# Mutating a minibinder against a bacterial DUF559 domain-containing protein

The target is a bacterial DUF559 domain-containing protein, or possibly one domain of it.

Target sequence: MANVFNQNKQRILRQNLRNDMPHAEKELWFYLRKNQLGVKFRRQHGIGNYVVDFFCSERKLVIEIDGNSHFSIEAQQYDEARNLFMENLGIKVIRFTNQDVLDNCDNVLLCIKKYI

Starting minibinder sequence: DDGSFVVYFNLKGNDYKLAISPIFDEDDPEDDETAYMVYKLLPSGIEIAIIDVTVDLKDRRNKKKLKEAFIKEYKKMPDLFNQ

Predicted structure:
Amino acid sequence: MANVFNQNKQRILRQNLRNDMPHAEKELWFYLRKNQLGVKFRRQHGIGNYVVDFFCSERKLVIEIDGNSHFSIEAQQYDEARNLFMENLGIKVIRFTNQDVLDNCDNVLLCIKKYI
Amino acid sequence: DDGSFVVYFNLKGNDYKLAISPIFDEDDPEDDETAYMVYKLLPSGIEIAIIDVTVDLKDRRNKKKLKEAFIKEYKKMPDLFNQ
Repeated sequence: MANVFNQNKQRILRQNLRNDMPHAEKELWFYLRKNQLGVKFRRQHGIGNYVVDFFCSERKLVIEIDGNSHFSIEAQQYDEARNLFMENLGIKVIRFTNQDVLDNCDNVLLCIKKYI
Repeated sequence: DDGSFVVYFNLKGNDYKLAISPIFDEDDPEDDETAYMVYKLLPSGIEIAIIDVTVDLKDRRNKKKLKEAFIKEYKKMPDLFNQ
């Protein structure tokens, strides 16, 4: 039961679930984790009813890697509500595409550094 | 230890519960932190998810350290906690 004492089992289970996850999220996390940029980021962080890709509490900064499905009205309305919720709390949200991360990760990191 | 450890705090007239985060998932074997979701407890019995807070793994059952983490996040975004 204990999440900490079964960390290897949880890690294997999470690894299996993540085998289908976007490569860009894994790529960016490699550079954000372990305070490498001088601030702490968390992955899959809960804020209200939303789960954000990356969060830095010290800077009130959310980083999102947008998926490829942004063409429906419902998806656009959901994204707008999410942005307004975060902005009303003073949380800055910056967004990158999968291609931004996979093709130009150095530029993504330079952009992130402007906010930390 | 088990994942059922829960702590309760009252702050400025509101009741809060901290419990192991259901979405906390860390695949870094060197990560020595754990996450708790903060819930606001309404008199109706409804629990509202507020935000994850984190503590060092060694402090995962340390109510004082959990309260410090809770207060730190509260001070940054009090409107989120008072909704």

All structures here are computed rather than measured, as is each verdict on whether a mutation strengthens, weakens or preserves binding.

## Ile20Val and Leu80Tyr

Binder Ile20, in strand 2, has no steady target contact, while Leu80, in helix 2, rests against target Leu89. The double variant is predicted to bind more weakly than the starting design, which remains the current lead.

No reliable pose emerges. Tyrosine may be too bulky or polar for the spot beside target Leu89, but the two mutations cannot be separated.

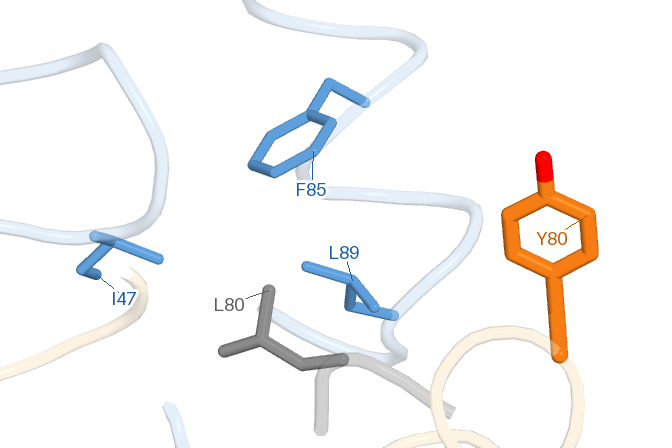
Leu80Tyr overlaid on the earlier pose, with the old side chain gray, the new one orange, and target Ile47, Phe85 and Leu89 blue. Only one of the repeated predictions is pictured each time, with dashes for its possible hydrogen bonds; the text follows the consensus of the predictions, so the two can differ.

## Asp1Phe and Glu73Leu

Asp1, at the binder's N-terminus, makes no lasting contact, whereas Glu73, in helix 1, hydrogen bonds to target Ser57. With both mutations, the complex is predicted to be about as stable as before, and neither is kept.

The binder adopts a different pose in which neither new residue steadily touches the target. The tie therefore says little about the value of the original hydrogen bond.

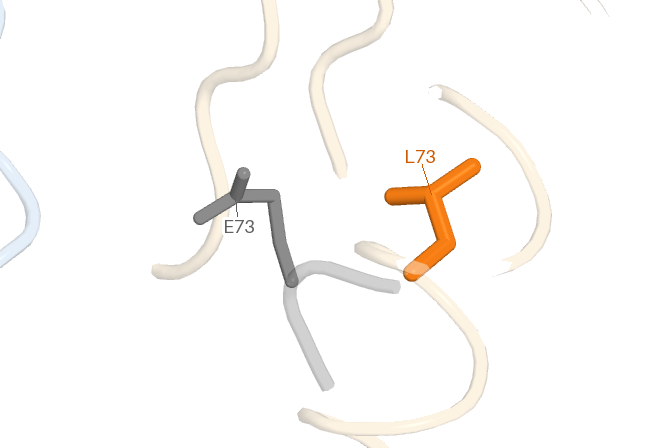
Glu73Leu, with the old binder overlaid on the new pose.

## Asp25Tyr

Binder Asp25 sits in the loop after strand 2, without a steady target partner. Against the current lead, the Asp25Tyr variant loses on predicted affinity and is set aside.

The variant cannot be placed on the target with confidence, so contacts do not explain the loss.

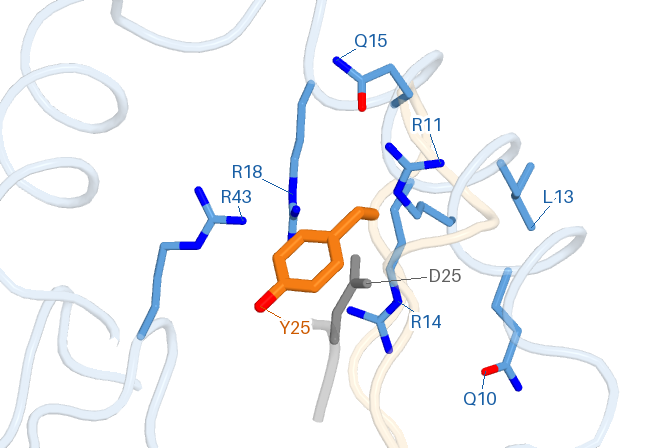
Asp25Tyr overlaid on the earlier pose, with target residues including Arg14, Gln15, Arg18 and Arg43.

## Ile23Glu

Binder Ile23, in strand 2, lies against target Val51. Next to the current lead, the Ile23Glu variant is expected to bind about equally well, and the lead stands.

Glu23 still touches Val51 in a shifted pose, while one salt bridge forms and another breaks elsewhere. Glutamate's methylene groups may supply enough nonpolar surface for this contact.

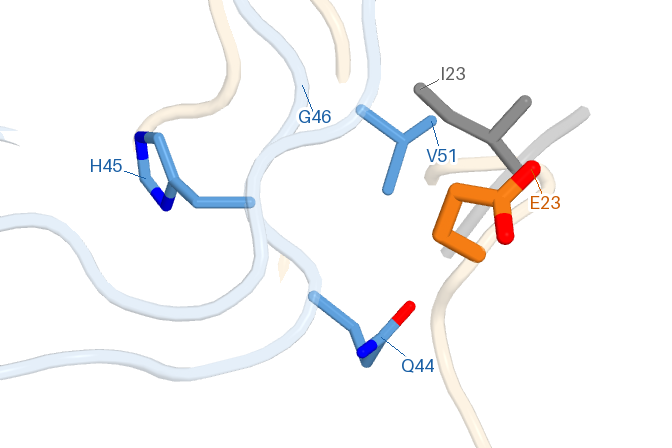
Ile23Glu with target Gln44, His45, Gly46 and Val51.

## Met77Phe

Binder Met77, in the loop between the helices, touches target Ile91. The Met77Phe variant is predicted to show far stronger binding than the current lead, and it takes over.

Phe77 keeps the Ile91 contact and also reaches target Phe55 and Lys60. Its rigid ring probably fills the space among these side chains better than flexible methionine does. The pose also shifts, rearranging the salt bridges of the binder's acidic loop.

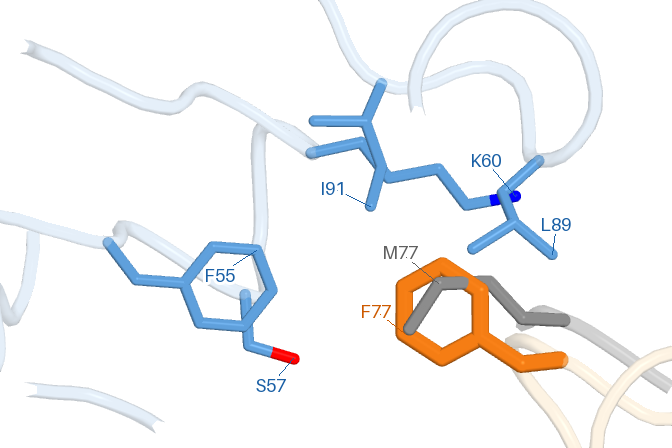
Met77Phe with target Phe55, Ser57, Lys60, Leu89 and Ile91.

## Asp52His and Lys76Gln

Binder Asp52, in strand 4, hydrogen bonds to target His45 and Gly46. Binder Lys76, in helix 1, bonds to target Ser57 and, through its own backbone, to Lys60. Assuming the binder acquires both mutations, the modelled complex is about as stable as before, so neither is retained.

His52 reproduces aspartate's contacts, and Gln76 bonds to the Ser57 backbone while keeping the Lys60 link. These preserved bonds may explain the tie, although opposing effects could also cancel.

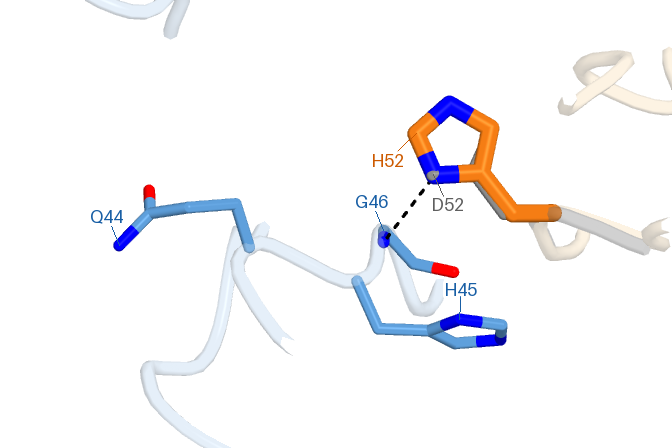
Asp52His with target Gln44, His45 and Gly46.

## Pro22Gly and Lys76Leu

Binder Pro22, in strand 2, has no steady contact, and Lys76 hydrogen bonds to target Ser57 and Lys60. Against the current lead, this variant wins on predicted affinity, and both mutations are carried forward.

Leu76 leans on Ser57 and keeps the backbone bond to Lys60. Gly22 has no steady partner, but the pose shifts, bringing binder Phe24 against target Arg43 and Gln44 as Ile23 leaves target His45 and Val51. Glycine may let the strand adjust, or leucine may fit better; neither can be credited alone.

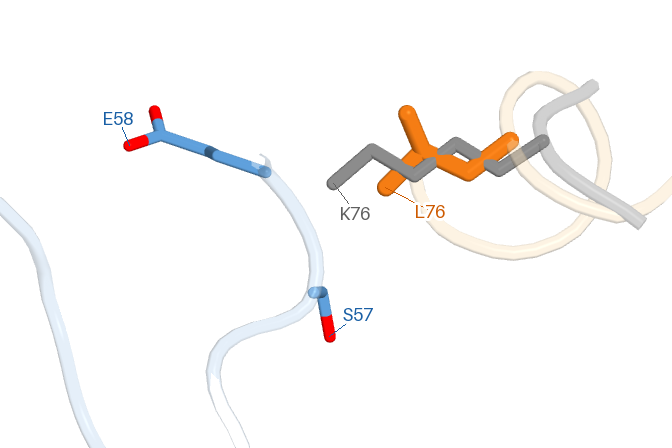
Lys76Leu with target Ser57 and Glu58.

## Glu73Lys

This mutation reverses the charge of binder Glu73, the hydrogen bond partner of target Ser57. Next to the current lead, the Glu73Lys variant is computed to bind far worse and is dropped.

Lys73 finds no steady partner, and the pose is different. The earlier variant containing Leu73 also lost the bond yet tied, so the positive charge may be the greater problem against this lysine- and arginine-rich site.

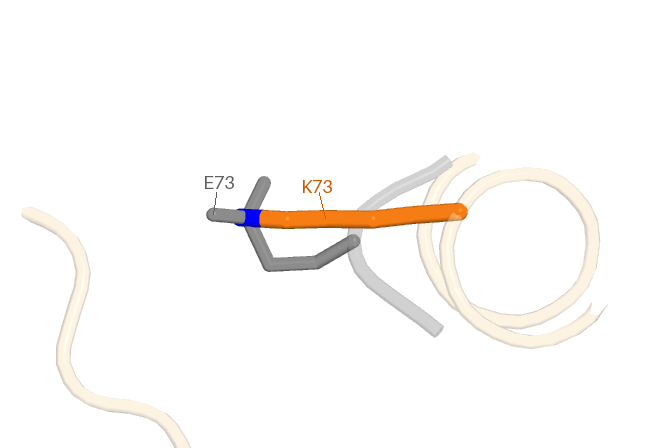
Glu73Lys, with the old binder overlaid on the new pose.

## Asp52His

Binder Asp52, which lies against target His45 and Gly46, now changes on its own. The Asp52His variant is predicted to show weaker binding than the current lead, which stays in place.

His52 again makes the same contacts, so these do not explain the loss. The pose shifts and binder Asp31 loses its salt bridge to target Arg33, which may contribute. The earlier tie included Lys76Gln and came from a different lead.

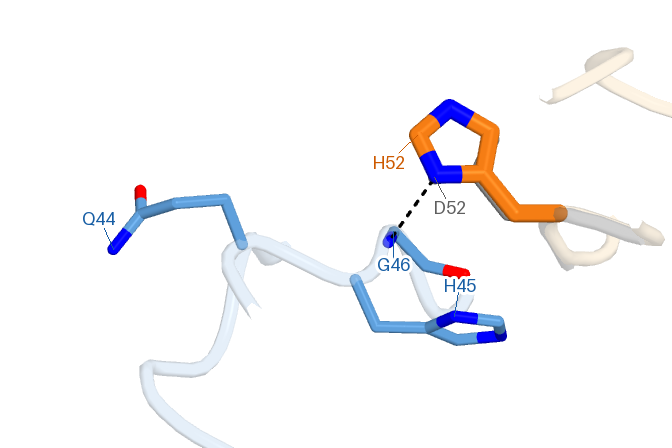
Asp52His beside target Gln44, His45 and Gly46.

## Asp52Ile

Binder Asp52 bonds to the backbone of target Gly46 through both its backbone and its side chain. If the binder acquires Asp52Ile, the complex is expected to be far less stable, so aspartate stays.

Ile52 retains the packing and the bonds made by its backbone, but its side chain cannot hydrogen bond. Leaving a target backbone group without that partner plausibly explains why isoleucine costs more than histidine.

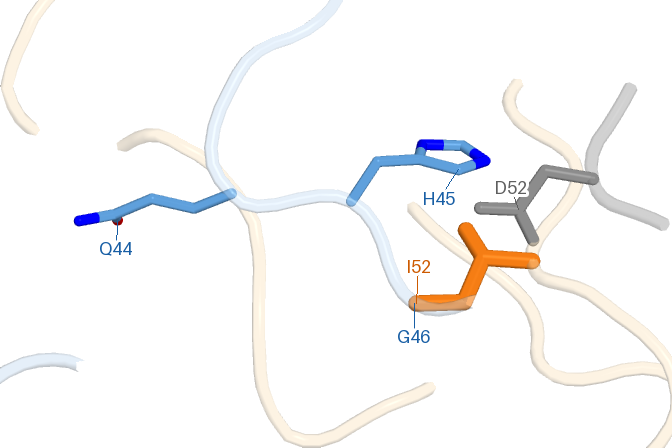
Asp52Ile with target Gln44, His45 and Gly46.

## Asp31Glu

Asp31, in the binder's acidic loop, touches target Trp29 and forms a salt bridge with Arg33. Against the current lead, the Asp31Glu variant roughly ties on computed affinity and is not adopted.

In a shifted pose, Glu31 lies against target Arg33 and Lys34 and bonds to the Lys34 backbone. The loop seems able to accommodate a longer acid by trading contacts.

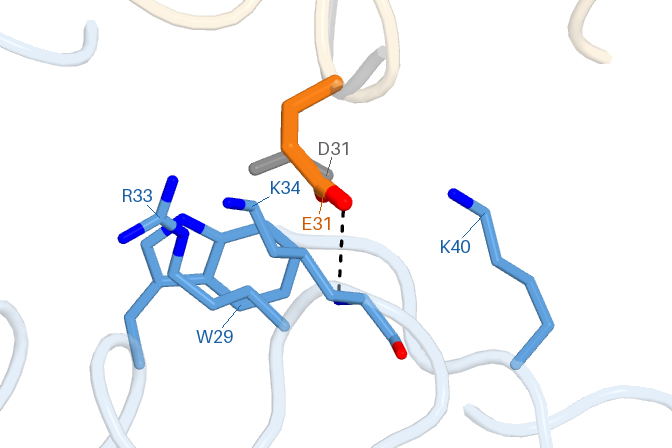
Asp31Glu, with the old binder overlaid on the new pose, beside target Trp29, Arg33, Lys34 and Lys40.

## Asp31Gln and Ala49Ser

Binder Asp31 contacts target Trp29 and Arg33, while Ala49, in strand 4, only grazes target Gly48 and Asn49. Compared with the current lead, the double variant is predicted to bind far worse and is discarded.

Gln31 merely brushes target Arg18, Ser49 makes only glancing contacts, and binder Phe24 leaves target Arg43 and Gln44. Since glutamate is tolerated at position 31, losing the charge is a plausible cause, but serine may share the blame.

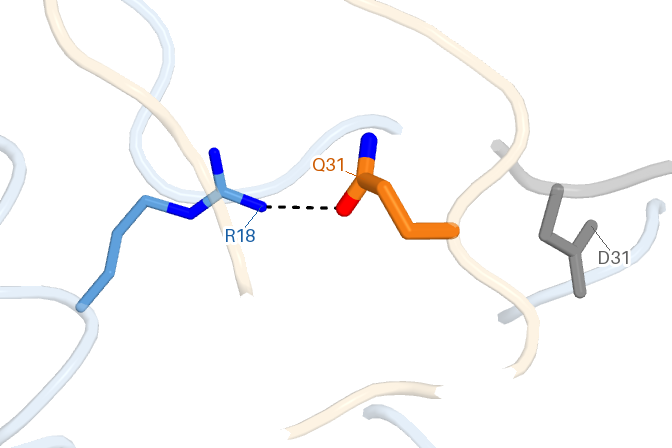
Asp31Gln, with the old binder overlaid on the new pose, beside target Arg18.

## Phe77Val

Binder Phe77 nestles among target Phe55, Lys60 and Ile91. The Phe77Val variant is expected to show far weaker binding than the current lead, so phenylalanine remains.

No dependable pose is found. Valine is hydrophobic but short and branched near the backbone, and it probably cannot span the surface that the ring covers.

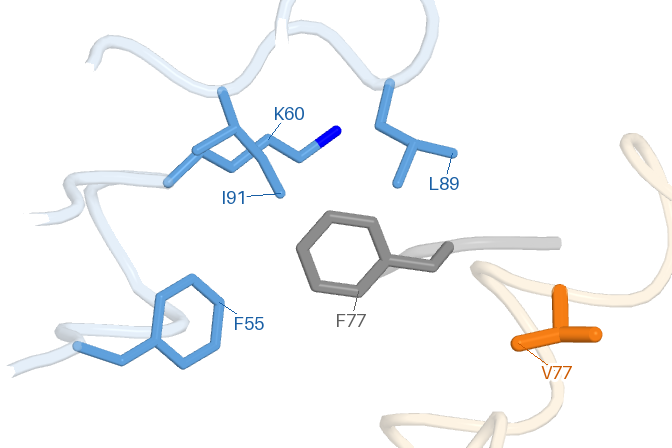
Phe77Val overlaid on the earlier pose, with target Phe55, Lys60, Leu89 and Ile91.

## Glu30Lys and Phe77Ile

Binder Glu30, in the acidic loop, just skims target Lys34, while Phe77 covers target Phe55, Lys60 and Ile91. With both mutations, the complex is predicted to be far less stable, and the current lead holds.

The binder's placement is again uncertain. Losing the ring is a likely cause, given Phe77Val, although Lys30 could also repel target Lys34.

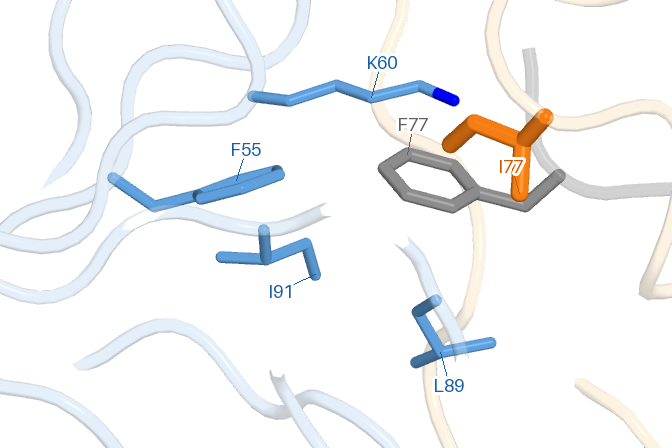
Phe77Ile with target Phe55, Lys60, Leu89 and Ile91.

## Asp25Tyr

Binder Asp25 still lacks a steady contact, but the current lead now carries Pro22Gly, Lys76Leu and Met77Phe. Against it, the Asp25Tyr variant wins on modelled affinity and becomes the new lead.

Tyr25 hydrogen bonds through its backbone to target Arg43. As the pose shifts, binder Glu26 engages target Trp29, and Asp27 replaces Asp31 as the salt bridge partner of target Arg33. The gain may therefore come from repositioning the loop more than from the ring itself. The same mutation hurt the starting design, so context matters, perhaps through nearby Gly22.

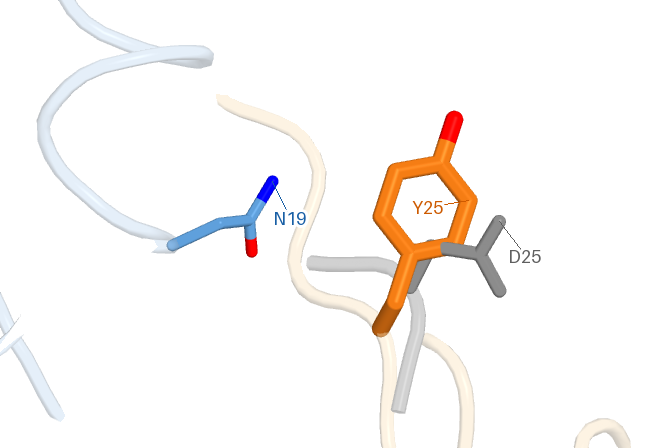
Asp25Tyr, with the old binder overlaid on the new pose, beside target Asn19.

## Phe77Ile and Leu80Phe

Binder Phe77 contacts target Phe55, Lys60 and Ile91, and Leu80 meets target Leu89. Next to the current lead, this variant is computed to bind far worse, and neither mutation is kept.

The pose is different, and neither new residue holds a steady contact. A ring at position 80 apparently cannot replace the one at 77, although Leu80Phe is not tested alone.

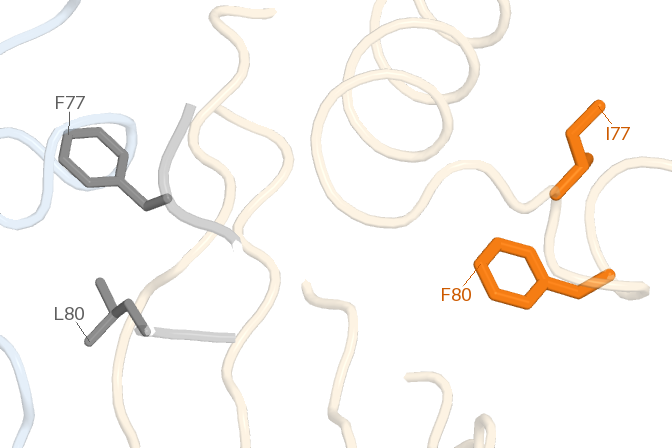
Phe77Ile and Leu80Phe, with the old binder overlaid on the new pose.

## The resulting design

The best design overall carries Pro22Gly, Asp25Tyr, Lys76Leu and Met77Phe. It is predicted to bind far better than the start, with a confidently modelled interface.

Final sequence: DDGSFVVYFNLKGNDYKLAISGIFYEDDPEDDETAYMVYKLLPSGIEIAIIDVTVDLKDRRNKKKLKEAFIKEYKLFPDLFNQ

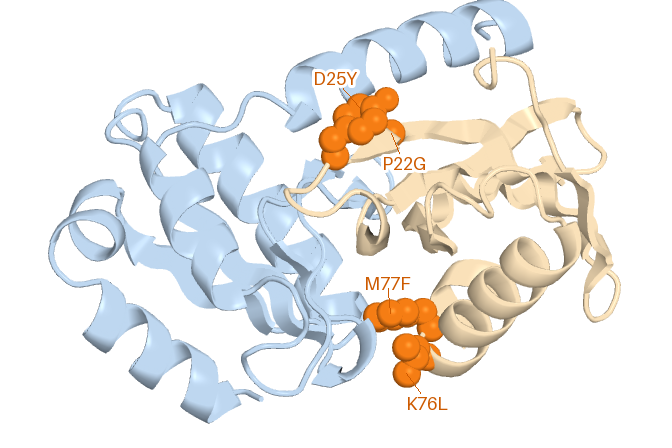
The whole final complex, with the target pale blue, the binder pale orange and the side chains that differ from the start as orange spheres.

## What this target wants from a binder

The predictions most clearly favor phenylalanine at binder position 77, against target Phe55, Lys60 and Ile91. Binder Ile51 and Leu80 extend this nonpolar contact to target Ile47 and Leu89. In strand 4, binder positions 50 and 52 pair backbone to backbone with target Gly48 and Gly46. Position 52 also appears to need a hydrogen-bonding side chain, with aspartate preferred.

The favored binder loop is acidic, with Glu26, Asp27, Asp31 and nearby Glu33 meeting target Arg43, Arg33, Lys34 and Lys40, respectively. On the binder, Gly22 and Leu76 are favored as a pair, and Tyr25 helps only in the design that already carries them and Phe77.

The predictions argue against valine or isoleucine at binder position 77, isoleucine at 52, and lysine at 73, where glutamate bonds to target Ser57. More tentatively, since the mutations came in pairs, they discourage removing the charge at 31 or placing an aromatic ring at 80.